The binder, an antibody Fv, covered a surface of a FeoA-like domain-containing ferrous iron transporter protein from the Bacteroidota/Chlorobiota group. That surface was formed mainly by the target's N-terminal stretch and a helix near its C-terminus, with strands and loops around the rim. All structures and binding outcomes described here were computed, and none came from an experiment.

Target sequence: MIVPLTTTKIGEQVRVSCLNCTSEDTCRLQELGCVEGATGTVVSNQKNIILQVGECRLAITHPLAMNILVEPVSKKK

Starting design: VH: QVQLQQWGAGLLKPSETLSLTCAVYGGSSRHQLSSWIRQPPGKGLEWIGEINQSGSTLYNPSLKSRVTMSVDTSKNQFSLKVSSVTAADTAVYFCARFDADKGANFVWGKGTTVTVSS VL: QSVLTQPPSASGTPGQRVSISCSGSSSNIGRTAVWWYQQLPGTAPKLLIFVNNKRPSGVPDRFSGSKSGTSASLAISGLRSEDEADYYCAAGDLTLEASVFGTGTKVTVL

Modelled complex:
């Protein structure tokens, strides 16, 4: 199941399924480790989505996050 | 499949508040993104706003001062209010919901015709 | 609301290829992805393309999308009479912090 990052809940672990390096913003995310196949955790989903990938916390605005497709990788206990 | 049913008053007088509700049947409740879009007669689509399951909203800047969206997760419903309506708010109003069952897709309701009389 | 500009109309004969442009700016198409919607006469819109070039399940592969710089294009190959509809592009805009729709293109099959 592949969903836009904007639809995720706090605490969800996701795998980046689609992130094209087609803009400065998406290329910068990839340089920080937010690449296809990377696993991250949603830390916040309010005005910005905060996605933690490895040791980095990435702040992604809603209009940009709508175009980042992710796959939830685990159910919460 | 996800199905949307929408309702609300279709005939309003100027200065009244438009109130529409959209109920969602089927699909997953885990990853919700809900939107309202309108289309004036004979014209193109205008995005009104979106709201996620946590209640975080994003609104069209030209409408932001008059628009409120809300969710009722227990009923799987989301709503739109537009205050202080004028004839310019006459349009078909569509609700739309993200549906992940068959890949990424926004499923649209059939629309509600809203007419603001003078 | 004319942040994304499309030609008002496009036409072709059955079997031909029709392309629809969507012109935006660095605040939207240049930095976010493009979505395309088909609206058949008298109906609600339907998602046709998401994230520039991806098709939802059930959308024929004769519909394709592309993006270059601040512009995007929807192509319909093998045009059929049932493709006669209005087509809208959409994108997030990072400056407005909003989604925006294109002006719409009416496709006519001759």
């Amino acid at each position: 199941m592949i969903v836009p990052l904007t639809t995720t809940k706090i605490g969800e672990q996701v795998r980046v399924s689609c992130l094209n390096c087609t803009s400065e913003d998406t290329c910068r995310l990839q340089e920080l480790g937010c690449v296809e196949g990377a696993t991250g955790t949603v830390v916040s989903n309010q005005k910005n989505i905060i996605l933690q990938v490895g040791e980095c916390r990435l702040a992604i605005t809603h209009p940009l996050a709508m175009n980042i497709l992710v796959e939830p990788v685990s159910k919460k206990k | 499949q996800v199905q949307l049913q929408q309702w609300g008053a279709g005939l309003l007088k100027p200065s009244e508040t438009l109130s529409l509700t959209c109920a969602v049947y089927g699909g997953s409740s885990r990853h919700q993104l809900s939107s309202w879009i309108r289309q004036p007669p004979g014209k193109g689509l205008e995005w009104i706003g979106e709201i996620n399951q946590s209640g975080s909203t994003l609104y069209n800047p030209s409408l932001k001062s008059r628009v409120t969206m809300s969710v009722d997760t227990s009923k799987n419903q989301f709503s739109l209010k537009v205050s202080s309506v004028t004839a310019a708010d006459t349009a078909v109003y569509f609700c739309a919901r993200f549906d992940a069952d068959k890949g990424a897709n926004f499923v649209w309701g059939k629309g509600t015709t809203v007419t603001v009389s003078s | 609301q004319s942040v994304l500009t499309q030609p008002p109309s496009a036409s072709g004969t059955p079997g031909q290829r029709v392309s629809i442009s969507c012109s935006g700016s660095s605040s939207n198409i240049g930095r976010t992805a493009v979505w395309w919607y088909q609206q058949l006469p008298g109906t609600a819109p339907k998602l046709l393309i998401f994230v520039n070039n991806k098709r939802p399940s059930g959308v024929p592969d004769r519909f394709s999308g592309s993006k270059s710089g601040t512009s995007a294009s929807l192509a319909i190959s093998g045009l059929r009479s049932e493709d006669e509809a209005d087509y809208y592009c959409a994108a997030g805009d990072l400056t407005l912090e909003a989604s925006v729709f294109g002006t719409g293109t009416k496709v006519t099959v001759l």

Binder residues carry the prefix H: (heavy chain) or L: (light chain), and target residues have none. Numbering is sequential along each chain, with no antibody scheme applied.

In the starting model, the heavy chain lay over M1, V3, P4, T7 and E12. Both chains met at the helix bearing P63 and M66, and the light chain continued over N67 and L69 to C18 and D25. Each round made one substitution in the best design so far.

## Round 1: L:A33S

L:A33S added a hydroxyl to a CDR-L1 alanine that rested against N67. It was predicted to impair binding and was dropped. The complex could not be modelled reliably, so the serine's contacts were unknown. A polar group may have been costly to bury where a methyl had fitted.

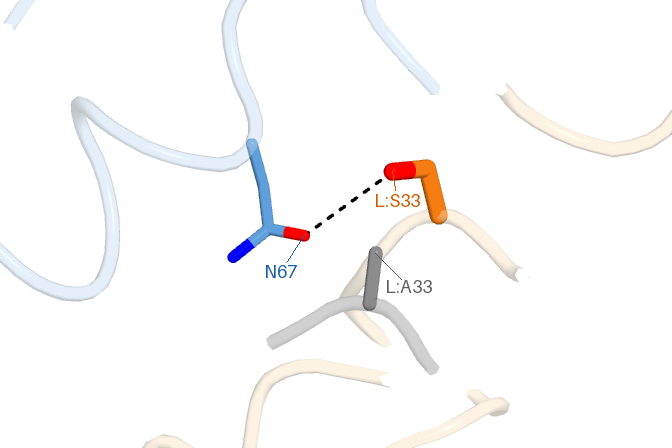
L:A33S beside N67, with the old side chain in gray, the new one in orange and the target in blue. Throughout, dashed lines are the polar contacts of just the one model drawn; the text follows the consensus of the predictions, so the two can differ.

## Round 2: L:A33 restored, H:E50Q

In CDR-H2, H:E50Q replaced a glutamate that grazed H62 with its neutral amide. Predicted binding stayed about the same, and the glutamate remained. The glutamine had no consistent contact with the target, and the charge seemed to contribute little at this stage.

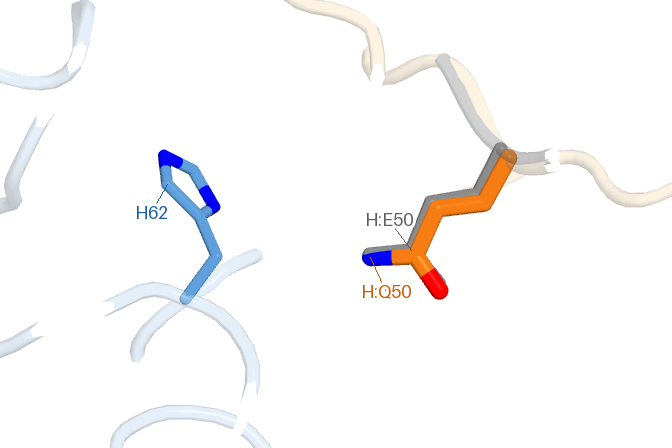
H:E50Q with target residue H62.

## Round 3: H:A100M

H:A100M lengthened a CDR-H3 side chain that sat against M1. The substitution was predicted to impair binding severely and was discarded. No trustworthy placement of the binder emerged. Methionine probably needed more room than was available between this loop and the target's N-terminus.

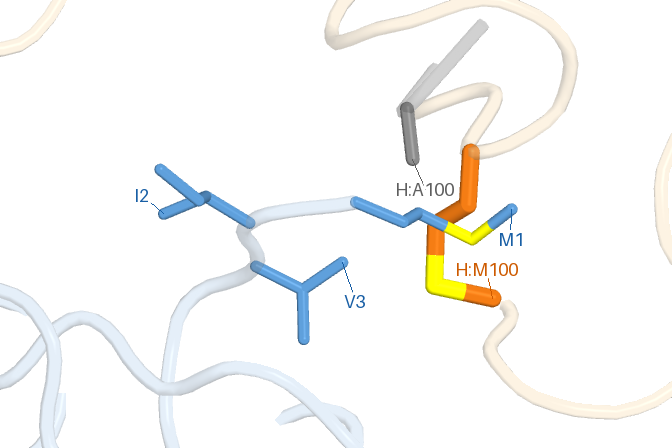
H:A100M with target residues M1, I2 and V3.

## Round 4: L:G92I

L:G92I put isoleucine in place of a CDR-L3 glycine that lightly touched P63. Binding was predicted to be impaired, so the glycine stayed. The model was too uncertain to assign new contacts. A branched side chain could have crowded the interface or disfavored a backbone shape that glycine allowed.

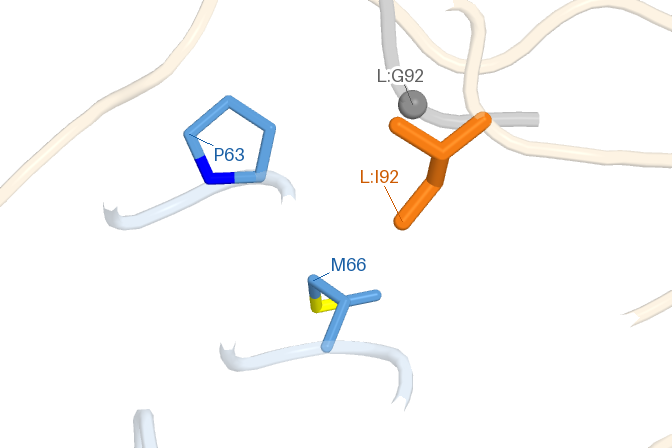
L:G92I with target residues P63 and M66.

## Round 5: H:Q32S

H:Q32S shortened a CDR-H1 glutamine in marginal contact with T7. It left predicted binding essentially unchanged and was not kept. Serine touched T7 just as faintly, suggesting that the longer side chain had done little at the interface.

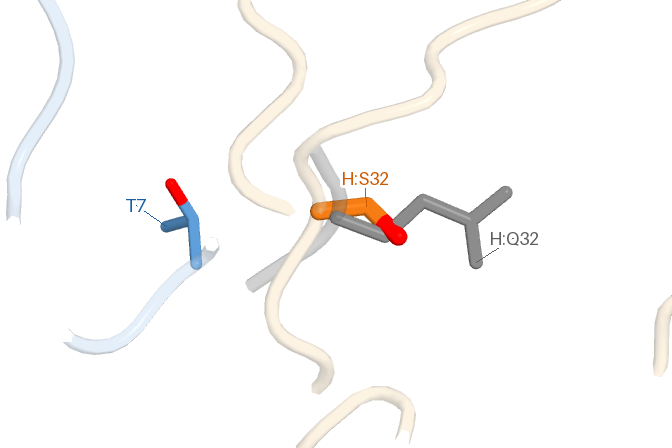
H:Q32S next to target residue T7.

## Round 6: L:E97D

L:E97D removed one methylene from a CDR-L3 glutamate that brushed P63. This was predicted to improve binding, and the variant became the best design so far. The aspartate lightly touched T61 and P63, while H:Q53 lost its hydrogen bond to the T7 backbone. These contacts did not explain the gain, although a shorter side chain may have fitted more easily beside the helix.

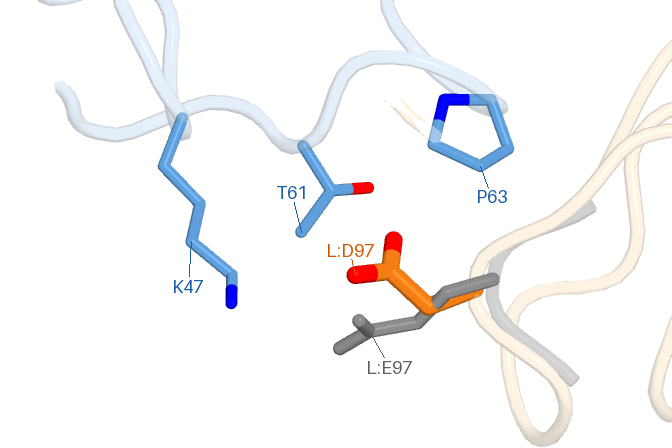
L:E97D with target residues K47, T61 and P63.

## Round 7: H:E50Q

H:E50Q was tried again, now alongside L:D97, with the glutamate still only just reaching H62. Predicted binding hardly moved, and the substitution was not carried forward. Glutamine made glancing contact with T6 and H62, again implying little need for a charge in that setting.

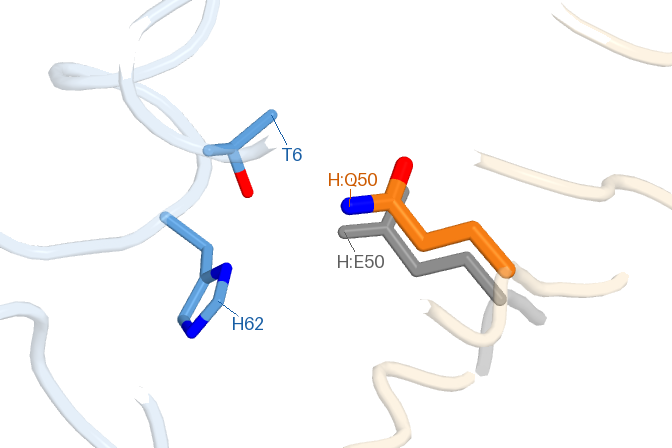
H:E50Q with target residues T6 and H62.

## Round 8: L:G30T

L:G30T gave a branched side chain to a CDR-L1 glycine that skimmed S23. It was predicted to impair binding and was set aside. Threonine made only faint contact with T22 and S23, which did not account for the loss. Branching next to the backbone may have strained the binder's own loop.

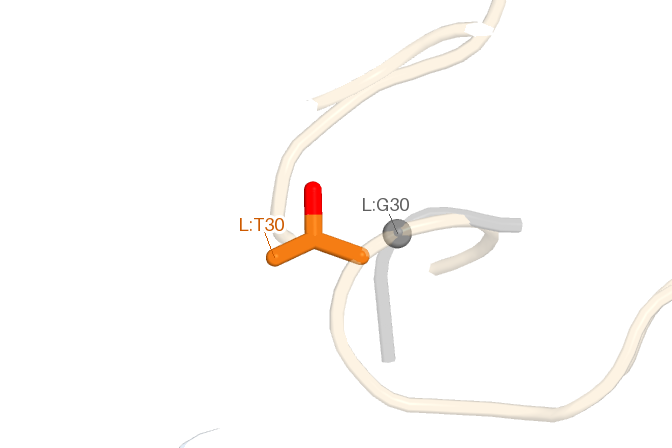
L:G30T, with no target residue near enough to be drawn.

## Round 9: L:D97T

L:D97T exchanged the aspartate that grazed T61 and P63 for a neutral residue of similar size. The prediction showed no clear change in binding, and aspartate was retained. Threonine settled more closely against P63. Since it matched aspartate, which had outperformed glutamate, shortness probably mattered more here than charge.

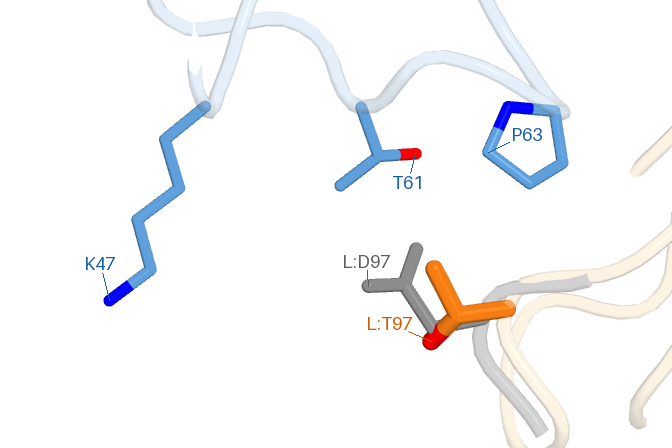
L:D97T with target residues K47, T61 and P63.

## Round 10: L:S99Y

L:S99Y placed tyrosine at a CDR-L3 position where serine had no consistent target contact. It was predicted to improve binding greatly and joined L:E97D in the best design so far. The tyrosine lay against P63 and M66 and hydrogen-bonded to the H62 backbone, while H:E50 gained a hydrogen bond to H62. The ring probably filled a gap over the helix's nonpolar side chains, with enough reach to give its hydroxyl a partner.

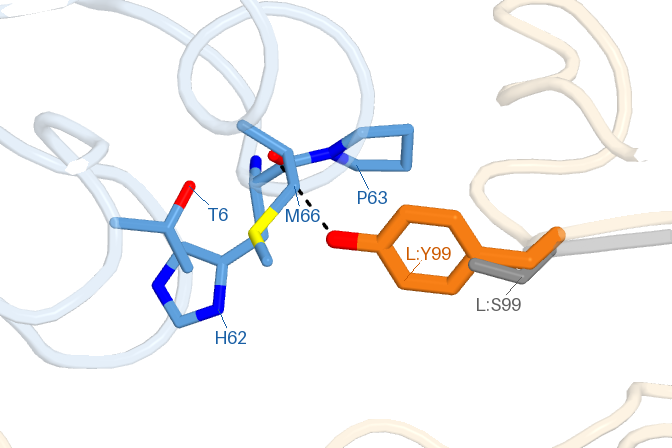
L:S99Y with target residues T6, H62, P63 and M66.

## Round 11: H:R30E

H:R30E reversed the charge of a CDR-H1 arginine in loose contact with T7, K9 and E12. Predicted binding was about the same, and arginine stayed. The glutamate sat near the like-charged E12 without an evident penalty, perhaps because water screened the repulsion at the rim.

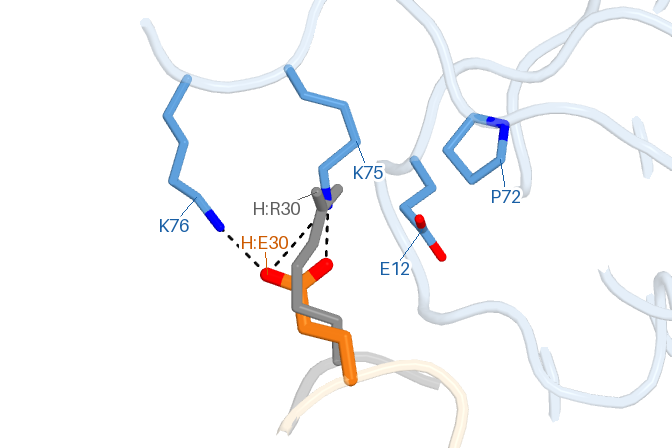
H:R30E with target residues E12, P72, K75 and K76.

## Round 12: L:G92I

L:G92I was repeated in the design carrying L:D97 and L:Y99, where the glycine still brushed P63. This time it was predicted to impair binding severely, and it was again discarded. The binder could not be placed with confidence. The larger penalty might have reflected competition for space with L:Y99, which also lay at P63.

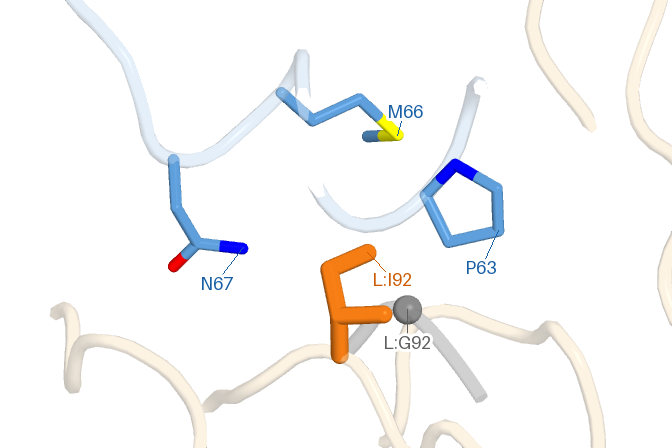
L:G92I with target residues P63, M66 and N67.

## Round 13: H:H31Y

H:H31Y enlarged a CDR-H1 histidine that nestled among V3, T7, T8, E12 and P72 and hydrogen-bonded to E12. Binding was predicted to hold level, and histidine was kept. Tyrosine preserved most of the packing and reached M1, but gave up P72 and the hydrogen bond. The gains and losses apparently balanced.

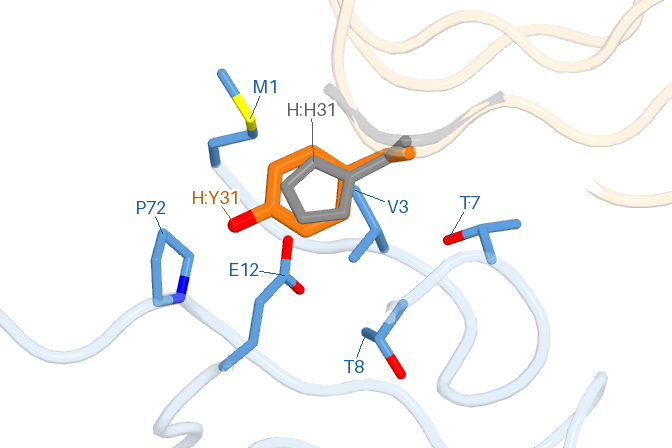
H:H31Y with target residues M1, V3, T7, T8, E12 and P72.

## Round 14: H:Q53D

H:Q53D introduced an acid at a CDR-H2 glutamine that by then only skimmed K9. It made little difference to predicted binding and was not adopted. The aspartate formed a salt bridge with K9, but the attraction may only have repaid the cost of displacing water and restraining the lysine.

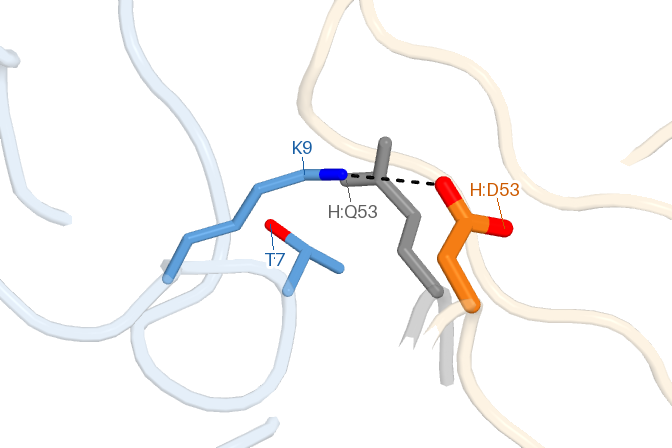
H:Q53D with target residues T7 and K9.

## Round 15: H:A104V

H:A104V added two methyl groups to a CDR-H3 alanine that just reached I2. The substitution was predicted to improve binding and entered the best design so far. Valine lightly touched I2 and P4, and H:F106 regained the packing against M66 seen in the starting model. With such light direct contact, part of the benefit may have come from steadying CDR-H3.

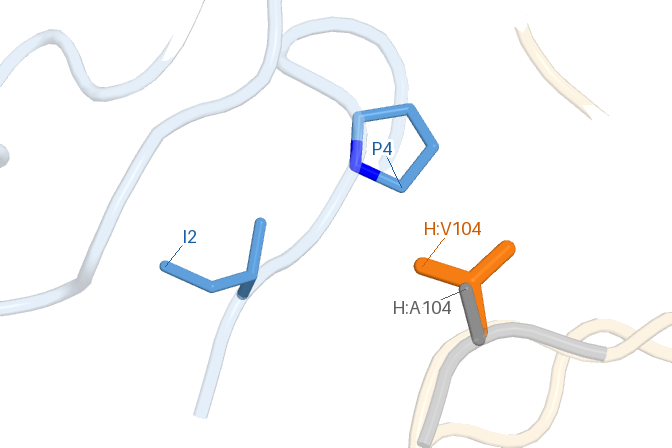
H:A104V with target residues I2 and P4.

## Round 16: L:G30A

L:G30A added a methyl to the CDR-L1 glycine, which now grazed both T22 and S23. Predicted binding was largely unaffected, and glycine remained. Alanine made the same faint contacts. Glycine therefore seemed dispensable, and the earlier penalty for threonine more likely came from its bulk or branching, although the two were tested in different backgrounds.

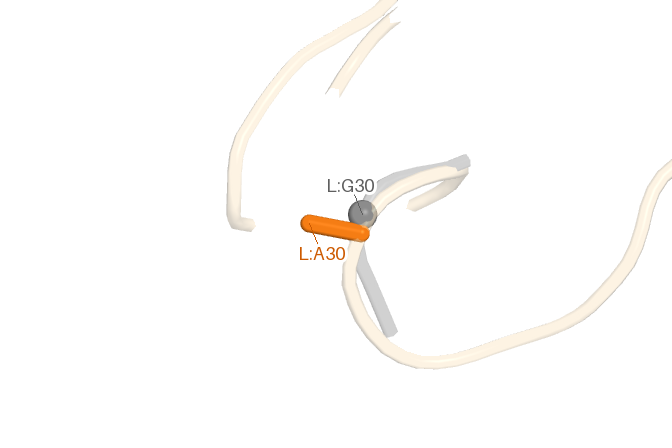
L:G30A, with no target residue within drawing range.

## Round 17: L:K54W

In CDR-L2, L:K54W replaced a lysine lying against C18 and L69 with tryptophan. It was predicted to impair binding and was dropped. Tryptophan covered the same residues, and the framework residue L:F50 regained contact with L69, so the contacts did not explain the loss. The site may have suited a flexible, charged chain better than a rigid ring.

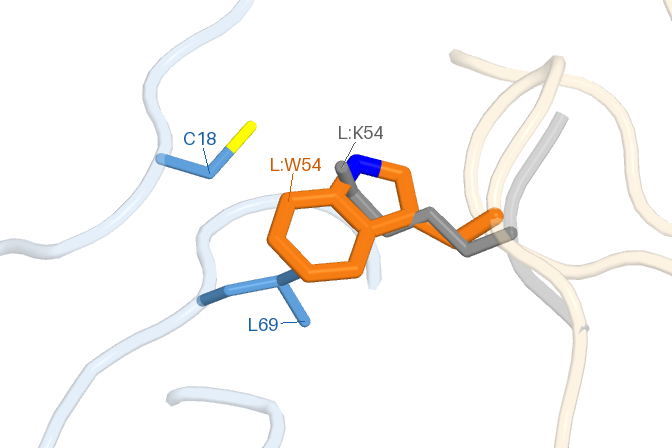
L:K54W with target residues C18 and L69.

## Round 18: L:Y99K

L:Y99K put lysine in place of the tyrosine that covered P63 and M66 and hydrogen-bonded to the H62 backbone. Binding was predicted to be greatly impaired, and tyrosine stayed. Lysine held no lasting target contact, and the hydrogen bond from H:E50 to H62 disappeared, although H:L33 gained packing against T6. As with serine, the likely shortfall was the lack of a broad ring to cover the helix, which length alone could not replace.

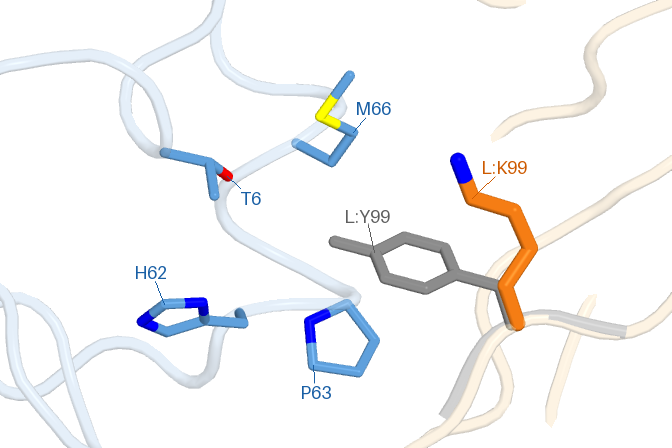
L:Y99K with target residues T6, H62, P63 and M66.

## The resulting design

The best design overall carried L:E97D, L:S99Y and H:A104V. Together they were predicted to improve binding greatly over the start, and the interface was modelled with confidence.

Final design: VH: QVQLQQWGAGLLKPSETLSLTCAVYGGSSRHQLSSWIRQPPGKGLEWIGEINQSGSTLYNPSLKSRVTMSVDTSKNQFSLKVSSVTAADTAVYFCARFDADKGVNFVWGKGTTVTVSS VL: QSVLTQPPSASGTPGQRVSISCSGSSSNIGRTAVWWYQQLPGTAPKLLIFVNNKRPSGVPDRFSGSKSGTSASLAISGLRSEDEADYYCAAGDLTLDAYVFGTGTKVTVL

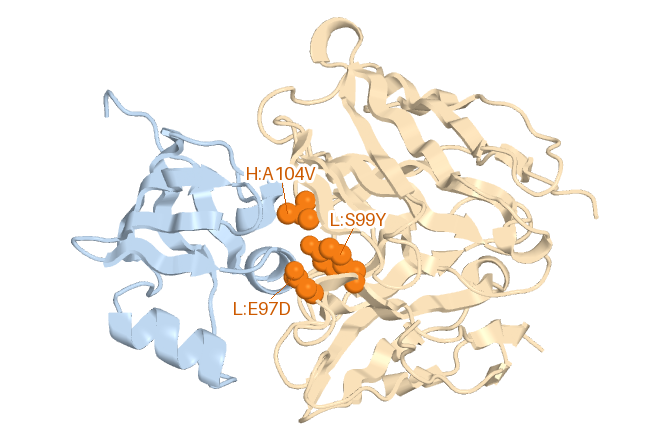
The whole final complex, with the target in pale blue, the binder in pale orange and the side chains that differ from the start as orange spheres.

## What the target wanted from a binder

The predictions favored close coverage of the helix from H62 to N67. The clearest preference was for tyrosine at L:99, which combined an aromatic face over P63 and M66 with a hydrogen bond to the target backbone. H:L33, H:L58, H:F106, L:W35 and L:L94 supplied more nonpolar surface around that helix, though none was varied.

Over the target's N-terminal stretch, the models favored a small alanine at H:100 and valine over alanine at H:104. Either histidine or tyrosine served at H:31, and the untested H:F98 covered V3, P4 and T7.

Elsewhere, the predictions favored compact residues: glycine at L:92, alanine at L:33, glycine or alanine at L:30, and aspartate or threonine at L:97. They argued against bulk at H:100 and L:92, serine at L:33, threonine at L:30, tryptophan in place of L:K54, and loss of the ring at L:99. Charge changes at H:30 and H:53 made little predicted difference, even though H:R30 paired with E12 in the final model, and the charge at H:50 was tested only before its hydrogen bond formed. Among the substitutions tried, fit counted for more than added salt bridges.